Q: What is the starting design, and how does it sit on its target?

The target is the type III secretion chaperone SycE from Waddlia chondrophila: MLSITKETLIDFLKKNGFKSEIQKETGQVVSILKIANREFPLFLRPFEGSELLQLLVFIPIPIKSRAKSDLARLLHQINKELDIPGFGMDEDSDTCFYRVMLPTIDNKIDERVLESYLKSLTLICEQIAPTVIAVASEVATFEEILRKAKNAG

The starting design is a 70-residue minibinder: ESLFDFFNFEEILESLDPDEQEKLEEMLKELFDNISQEDYDNMSDDDKKEYEELVLFYQYYAYIKMWERI

Co-folded model of the target and the binder:
Amino acid sequence: MLSITKETLIDFLKKNGFKSEIQKETGQVVSILKIANREFPLFLRPFEGSELLQLLVFIPIPIKSRAKSDLARLLHQINKELDIPGFGMDEDSDTCFYRVMLPTIDNKIDERVLESYLKSLTLICEQIAPTVIAVASEVATFEEILRKAKNAG
Amino acid sequence: ESLFDFFNFEEILESLDPDEQEKLEEMLKELFDNISQEDYDNMSDDDKKEYEELVLFYQYYAYIKMWERI
């Protein structure tokens, strides 16, 4: 069982091939996922009193102002199909992210579970981020994505 | 260490007061809104790298803002 302290999370990330540091402004553990030639910021935040560990990955594209409605609809559709939801967006900072909350017991988590969820969120982002980016950047509309998905089925 | 370019962001943020940080955020939002995919695709490799570093800085900063609210 791995304690969810900053030091143990950094050591865990290093053992699994991730480089990480502390974000000075928040005191939170931050790393970078390299997916399809893009860099995705990854944050790990323990909620010790609530027995939760947050994994948060930013999709590396700001949301264009005109794309917010389309993106919100897209993320809703994506999340209902995910075994491990989900994607979110913060309209105040115009950012899209993938966020999952993992339960802990006595502020500890099984290392194999954490490794499995890191692998899963990497695969989820690899498969879905291109579509999210296309809509967030106005390369495609939600209706175009929806039509393409119906026609491919 | 240089492998995490966003760690240079600490020095940038430390040099700015809250009003200056808000102005920078607004400038970046406007920049990102005005750059189309075609504009990005036509950038030089050096310009693409700089643009991508600005995106990373923005998201490093975005977490600071989101963390305060959540």

A: The binder's fourth helix lies across the target's strands, its second helix meets target Pro62 to Ser65, and its first reaches target Lys24 and Glu25. All structures and binding outcomes here are computer predictions, not measurements.

Q: Binder Ile35 makes a backbone hydrogen bond to target Lys64, and Arg69 a salt bridge to target Asp90. What does I35L+R69Y do?

A: It ranks far worse, with no reliable placement on the target. Removing the charge pair may hurt, but neither mutation is tested alone.

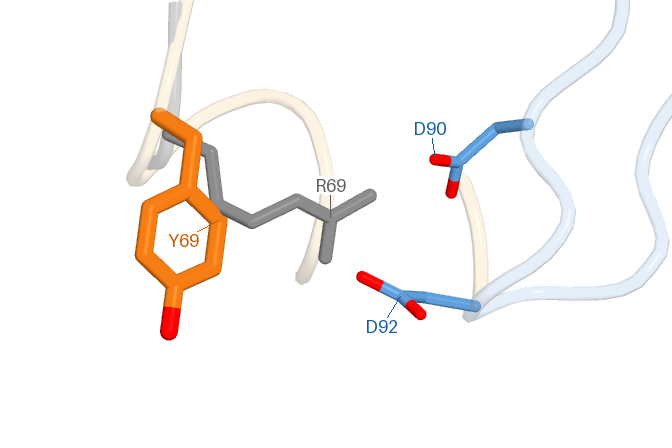
R69Y near target Asp90 and Asp92, with the old side chain gray, the new orange and target residues blue. Only one of the repeated predictions is pictured each time, with dashes for its possible hydrogen bonds; the text counts only contacts that most of the models share.

Q: What about F7Y, where binder Phe7 has no consistent target contact?

A: The predicted effect is negative. The tyrosine only grazes target Lys24, while several fourth-helix contacts disappear, perhaps through an indirect shift.

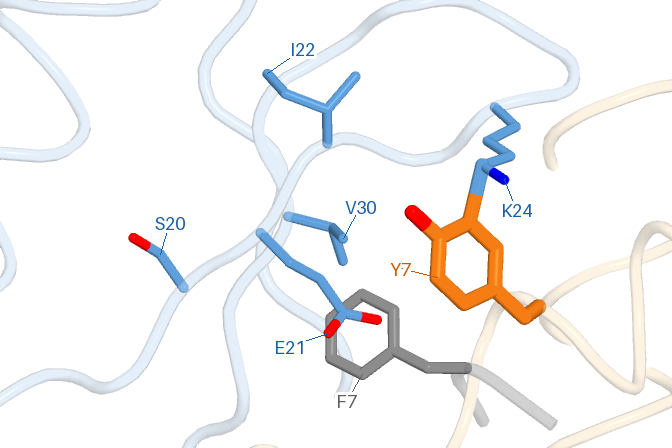
F7Y near target Glu21, Ile22 and Lys24.

Q: Binder Phe4, in the opening loop, rests against target Ile32. How does F4V fare?

A: It ranks worse. Valine still reaches Ile32 but probably covers less hydrophobic surface.

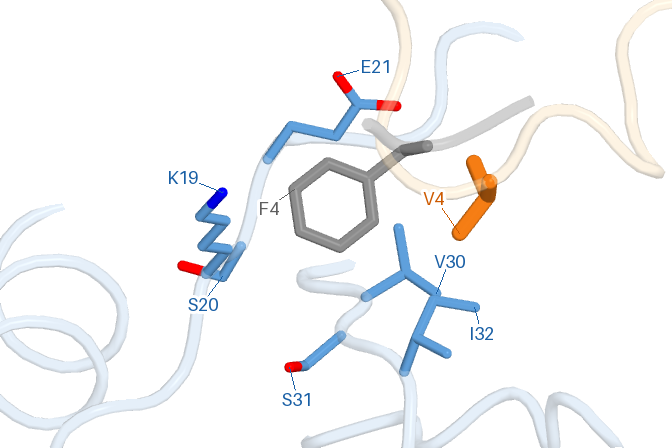
F4V near target Val30 and Ile32.

Q: And F4Y, at that same Ile32 contact?

A: Predicted binding is weaker. Tyrosine leaves target Ile32 for Glu21 and Val30. With valine, this suggests the spot prefers a large, wholly nonpolar side chain.

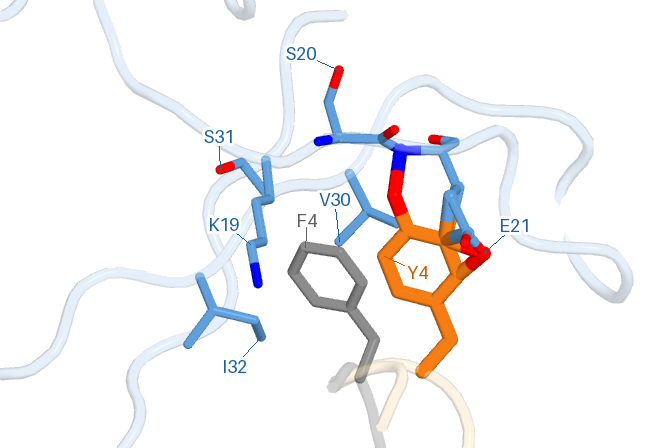
F4Y near target Glu21, Val30 and Ile32.

Q: Binder Ala62 brushes target Phe58, Ser93 and Thr95. What happens with A62L?

A: The design ranks worse. Leucine contacts target Pro62 and Thr95, but the binder shifts and loses target Pro41 and Val139. There may be too little room for it.

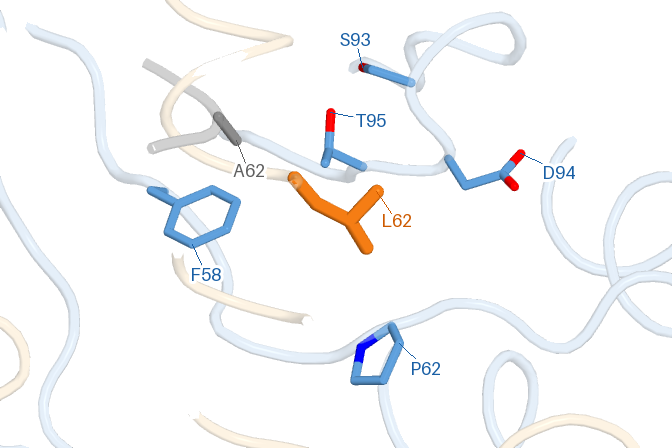
A62L near target Phe58, Pro62 and Thr95.

Q: Binder Asp33 hydrogen-bonds to target Lys64 and Ser65, while Tyr63 lies against target Gln28, Phe43 and Phe58. What about D33E+Y63N?

A: It ranks better and becomes the incumbent. Glu33 keeps those bonds and also leans on Lys64. Asn63 hydrogen-bonds to Gln28 while still touching both phenylalanines, and binder Glu52 gains a salt bridge to target Arg38. Better polar pairing may help, though the credit cannot be divided.

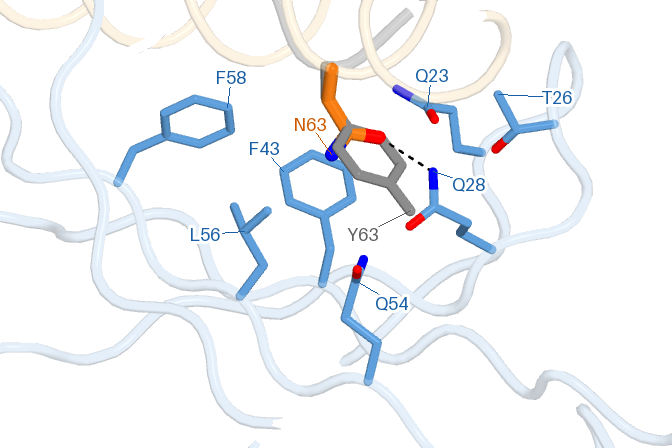
Y63N near target Gln28, Phe43 and Phe58.

Q: Binder Val55 sits against target Pro60 and Pro62. What does V55F do?

A: Predicted binding is stronger, so it is carried forward. The ring touches both prolines and adds target Ile61, probably covering this nonpolar loop more fully.

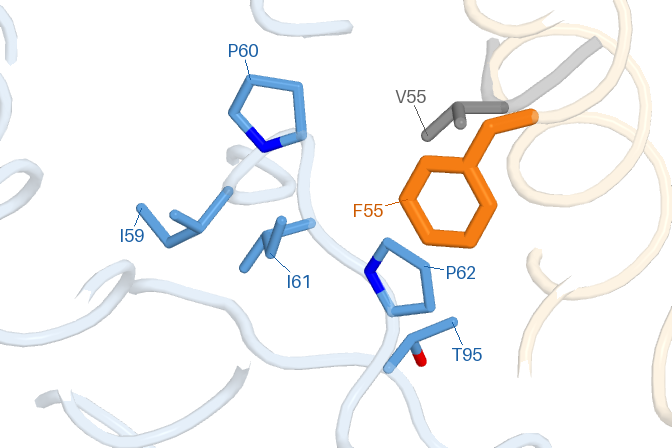
V55F near target Pro60, Ile61 and Pro62.

Q: Binder Leu13 now only skims target Glu25. How does L13A fare?

A: It ranks far worse. Alanine has no lasting target contact, and fourth-helix contacts rearrange. So faint a lost contact explains little; leucine may support the binder's own fold.

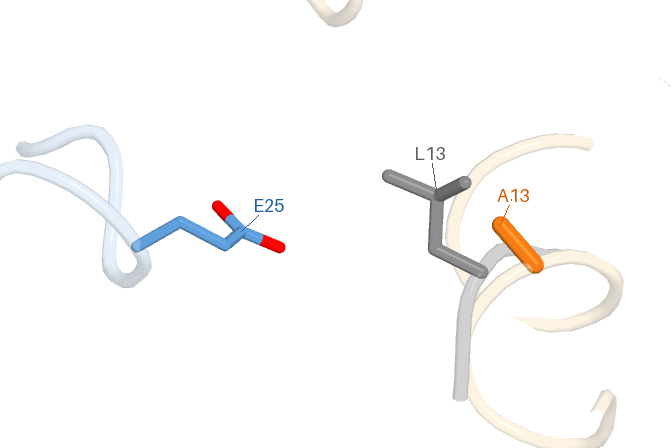
L13A near target Glu25.

Q: Binder Phe32 rests on target Pro62, and its backbone bonds to target Lys64. What about F32Y?

A: The predicted effect is strongly negative. Tyrosine adds a hydrogen bond to the Pro62 backbone, but binder Glu33 loses its bond to Lys64 and Phe55 loses target Pro60. Accommodating the hydroxyl may disturb these neighbors.

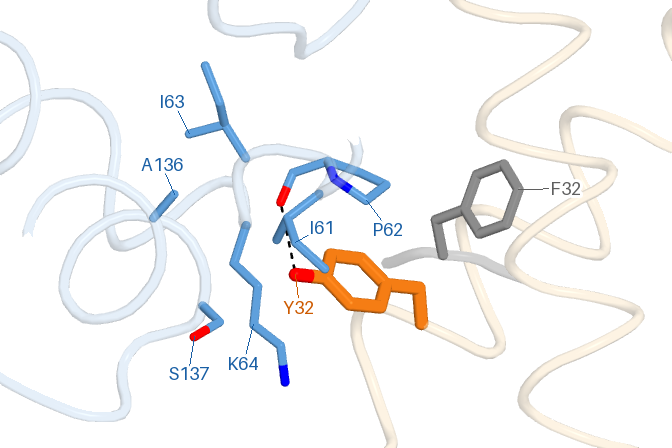
F32Y near target Pro62 and Lys64.

Q: The binder's terminal Ile70 touches target Phe47. What happens with I70Q?

A: It ranks better and joins the incumbent. Glutamine lies against target Arg45 and hydrogen-bonds to it, suggesting that a polar group suits this edge.

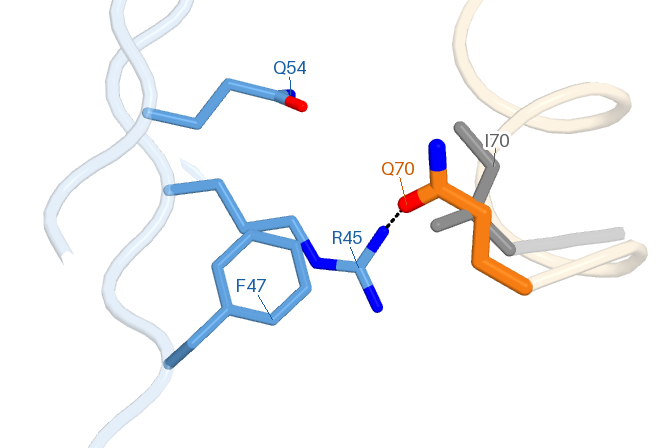
I70Q near target Arg45 and Phe47.

Q: Binder Glu1 grazes target Lys19 and Glu21, and Phe32 still meets target Pro62 and Lys64. What does E1Y+F32Y do?

A: Predicted binding is much weaker. Tyr1 only brushes target Ile32, Lys34 and Glu39, and Tyr32 adds no contact. F32Y alone was already costly, so it may account for the drop.

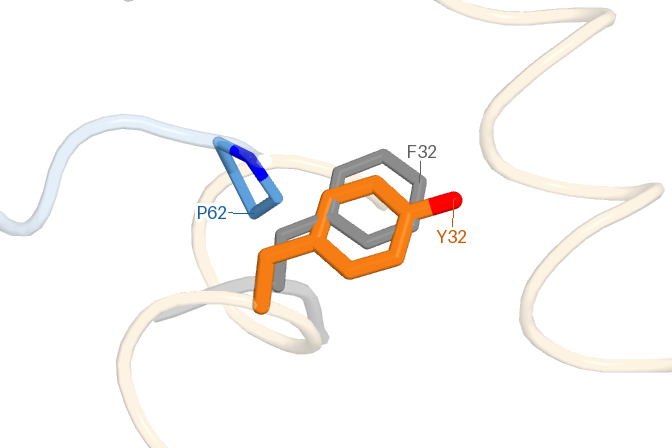
F32Y near target Pro62.

Q: Binder Leu56 nestles against target Glu39 and Pro41. What about L56Y?

A: The design ranks far worse. Tyrosine keeps Glu39, but both it and binder Gln59 lose Pro41. The ring may fit this space poorly.

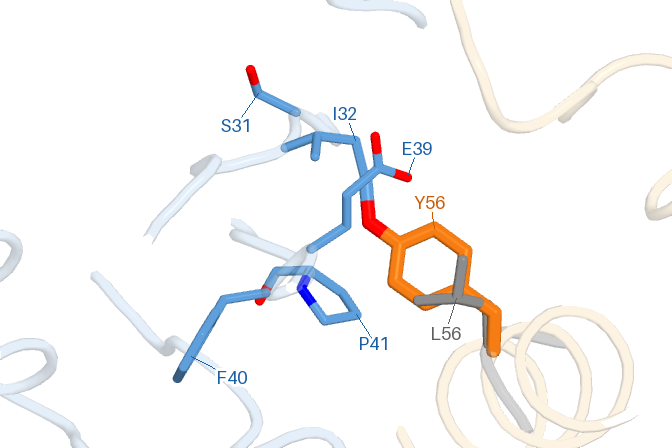
L56Y near target Glu39 and Pro41.

Q: Binder Glu10 forms a salt bridge with target Lys24, and Glu33 bonds to target Lys64 and Ser65. How does E10F+E33R fare?

A: The predicted effect is sharply negative. Phe10 has no stable target contact. Arg33 pairs with target Asp94, but gives up Ser65 and approaches the likewise positive target Lys68. Either mutation could be responsible.

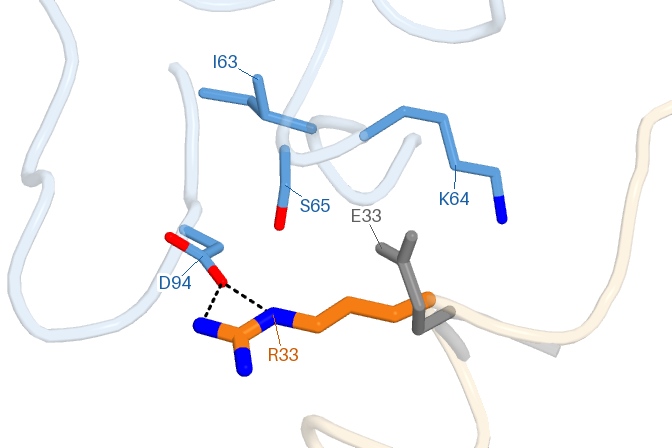
E33R near target Lys64, Ser65 and Asp94.

Q: Binder Tyr58 touches target Ser93 and Thr95, bonding to the former's backbone. Asn63 bonds to target Gln28 beside Phe43 and Phe58. What about Y58Q+N63D?

A: It ranks far worse, and its position on the target is uncertain. Losing a ring or placing a charge beside phenylalanines could each hurt, but the two are not separated.

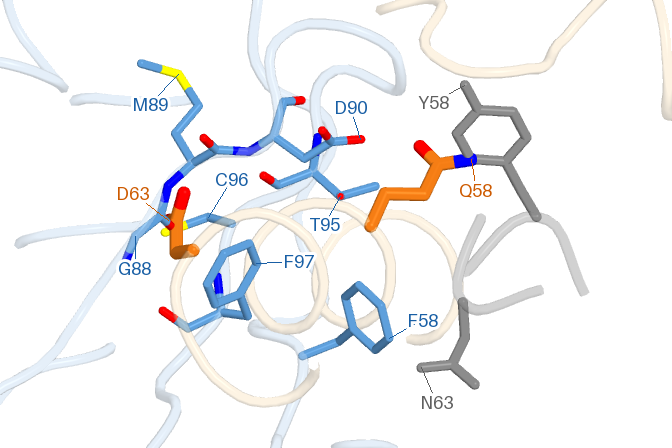
Y58Q+N63D laid onto the earlier design's pose, near target Phe58, Asp90, Thr95 and Phe97.

Q: Binder Phe7 still lacks a consistent target contact. What does F7E do?

A: Predicted binding is stronger, making this the incumbent. Glutamate has no steady partner either, but the opening loop moves: binder Leu3 leaves target Lys19 and Glu21, and both Ser2 and Leu3 hydrogen-bond to target Glu39. Removing the ring, which tyrosine retained, may free the loop to settle there.

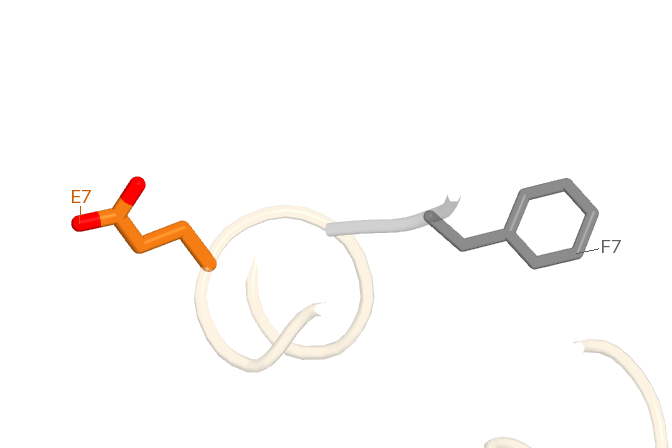
F7E, with the old binder laid onto the new pose and no target residue close enough to draw.

Q: In this incumbent, binder Leu56 still meets target Glu39 and Pro41. How does L56Y fare here?

A: It ranks worse, though less severely than before. Tyrosine keeps both contacts, reaches target Pro60 and bonds to the Glu39 backbone, but binder Glu52 loses its salt bridge to target Arg38. Both times, the ring seems to displace a neighbor's contact.

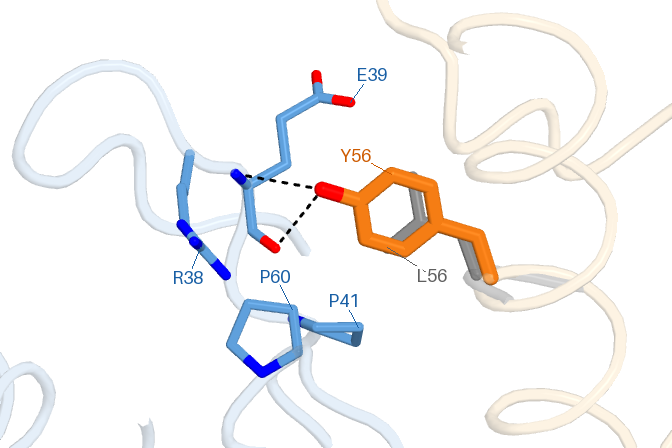
L56Y near target Arg38, Glu39, Pro41 and Pro60.

Q: Binder Ile35 bonds through its backbone to target Lys64. What about I35V?

A: The ranking is essentially unchanged, and the incumbent stays. Valine keeps the bond, as expected for a main-chain contact.

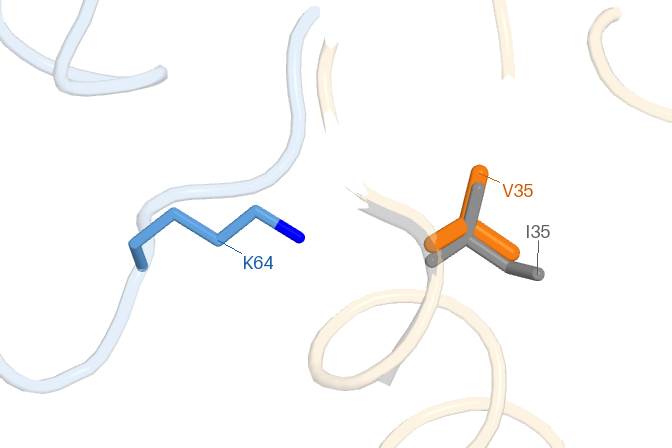
I35V near target Lys64.

Q: Which design is best overall?

A: The one carrying F7E+D33E+V55F+Y63N+I70Q ranks far better than the start, and its interface is predicted with confidence.

Its sequence is: ESLFDFENFEEILESLDPDEQEKLEEMLKELFENISQEDYDNMSDDDKKEYEELFLFYQYYANIKMWERQ

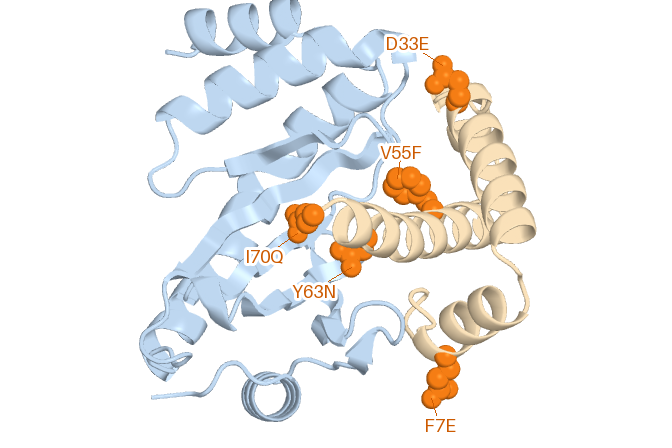
The final complex, with the target pale blue, the binder pale orange and side chains that differ from the start as orange spheres.

Q: What does this target want from a binder?

A: The predictions favor nonpolar side chains of the right size on its hydrophobic patches: binder Phe55 and Phe32 on target Pro60 to Pro62, Leu56 on target Pro41, and Phe4 on target Val30 and Ile32. Binder position 62 does better small, Leu13 is worth keeping, and Glu7 is preferred to a ring.

Polar partners complete the modelled interface. Binder Gln70 bonds to target Arg45, while Glu33 and Asn63, favored as a pair, bond to target Ser65 and Gln28. Binder Tyr58 meets target Ser93, Glu14 and Glu52 pair with target Lys24 and Arg38, and Arg69 with target Asp90 and Asp92, though none of these is tested alone.

The predictions disfavor tyrosine at binder positions 4, 7, 32 and 56, even where it adds a hydrogen bond. They favor new contacts that leave the neighboring ones intact.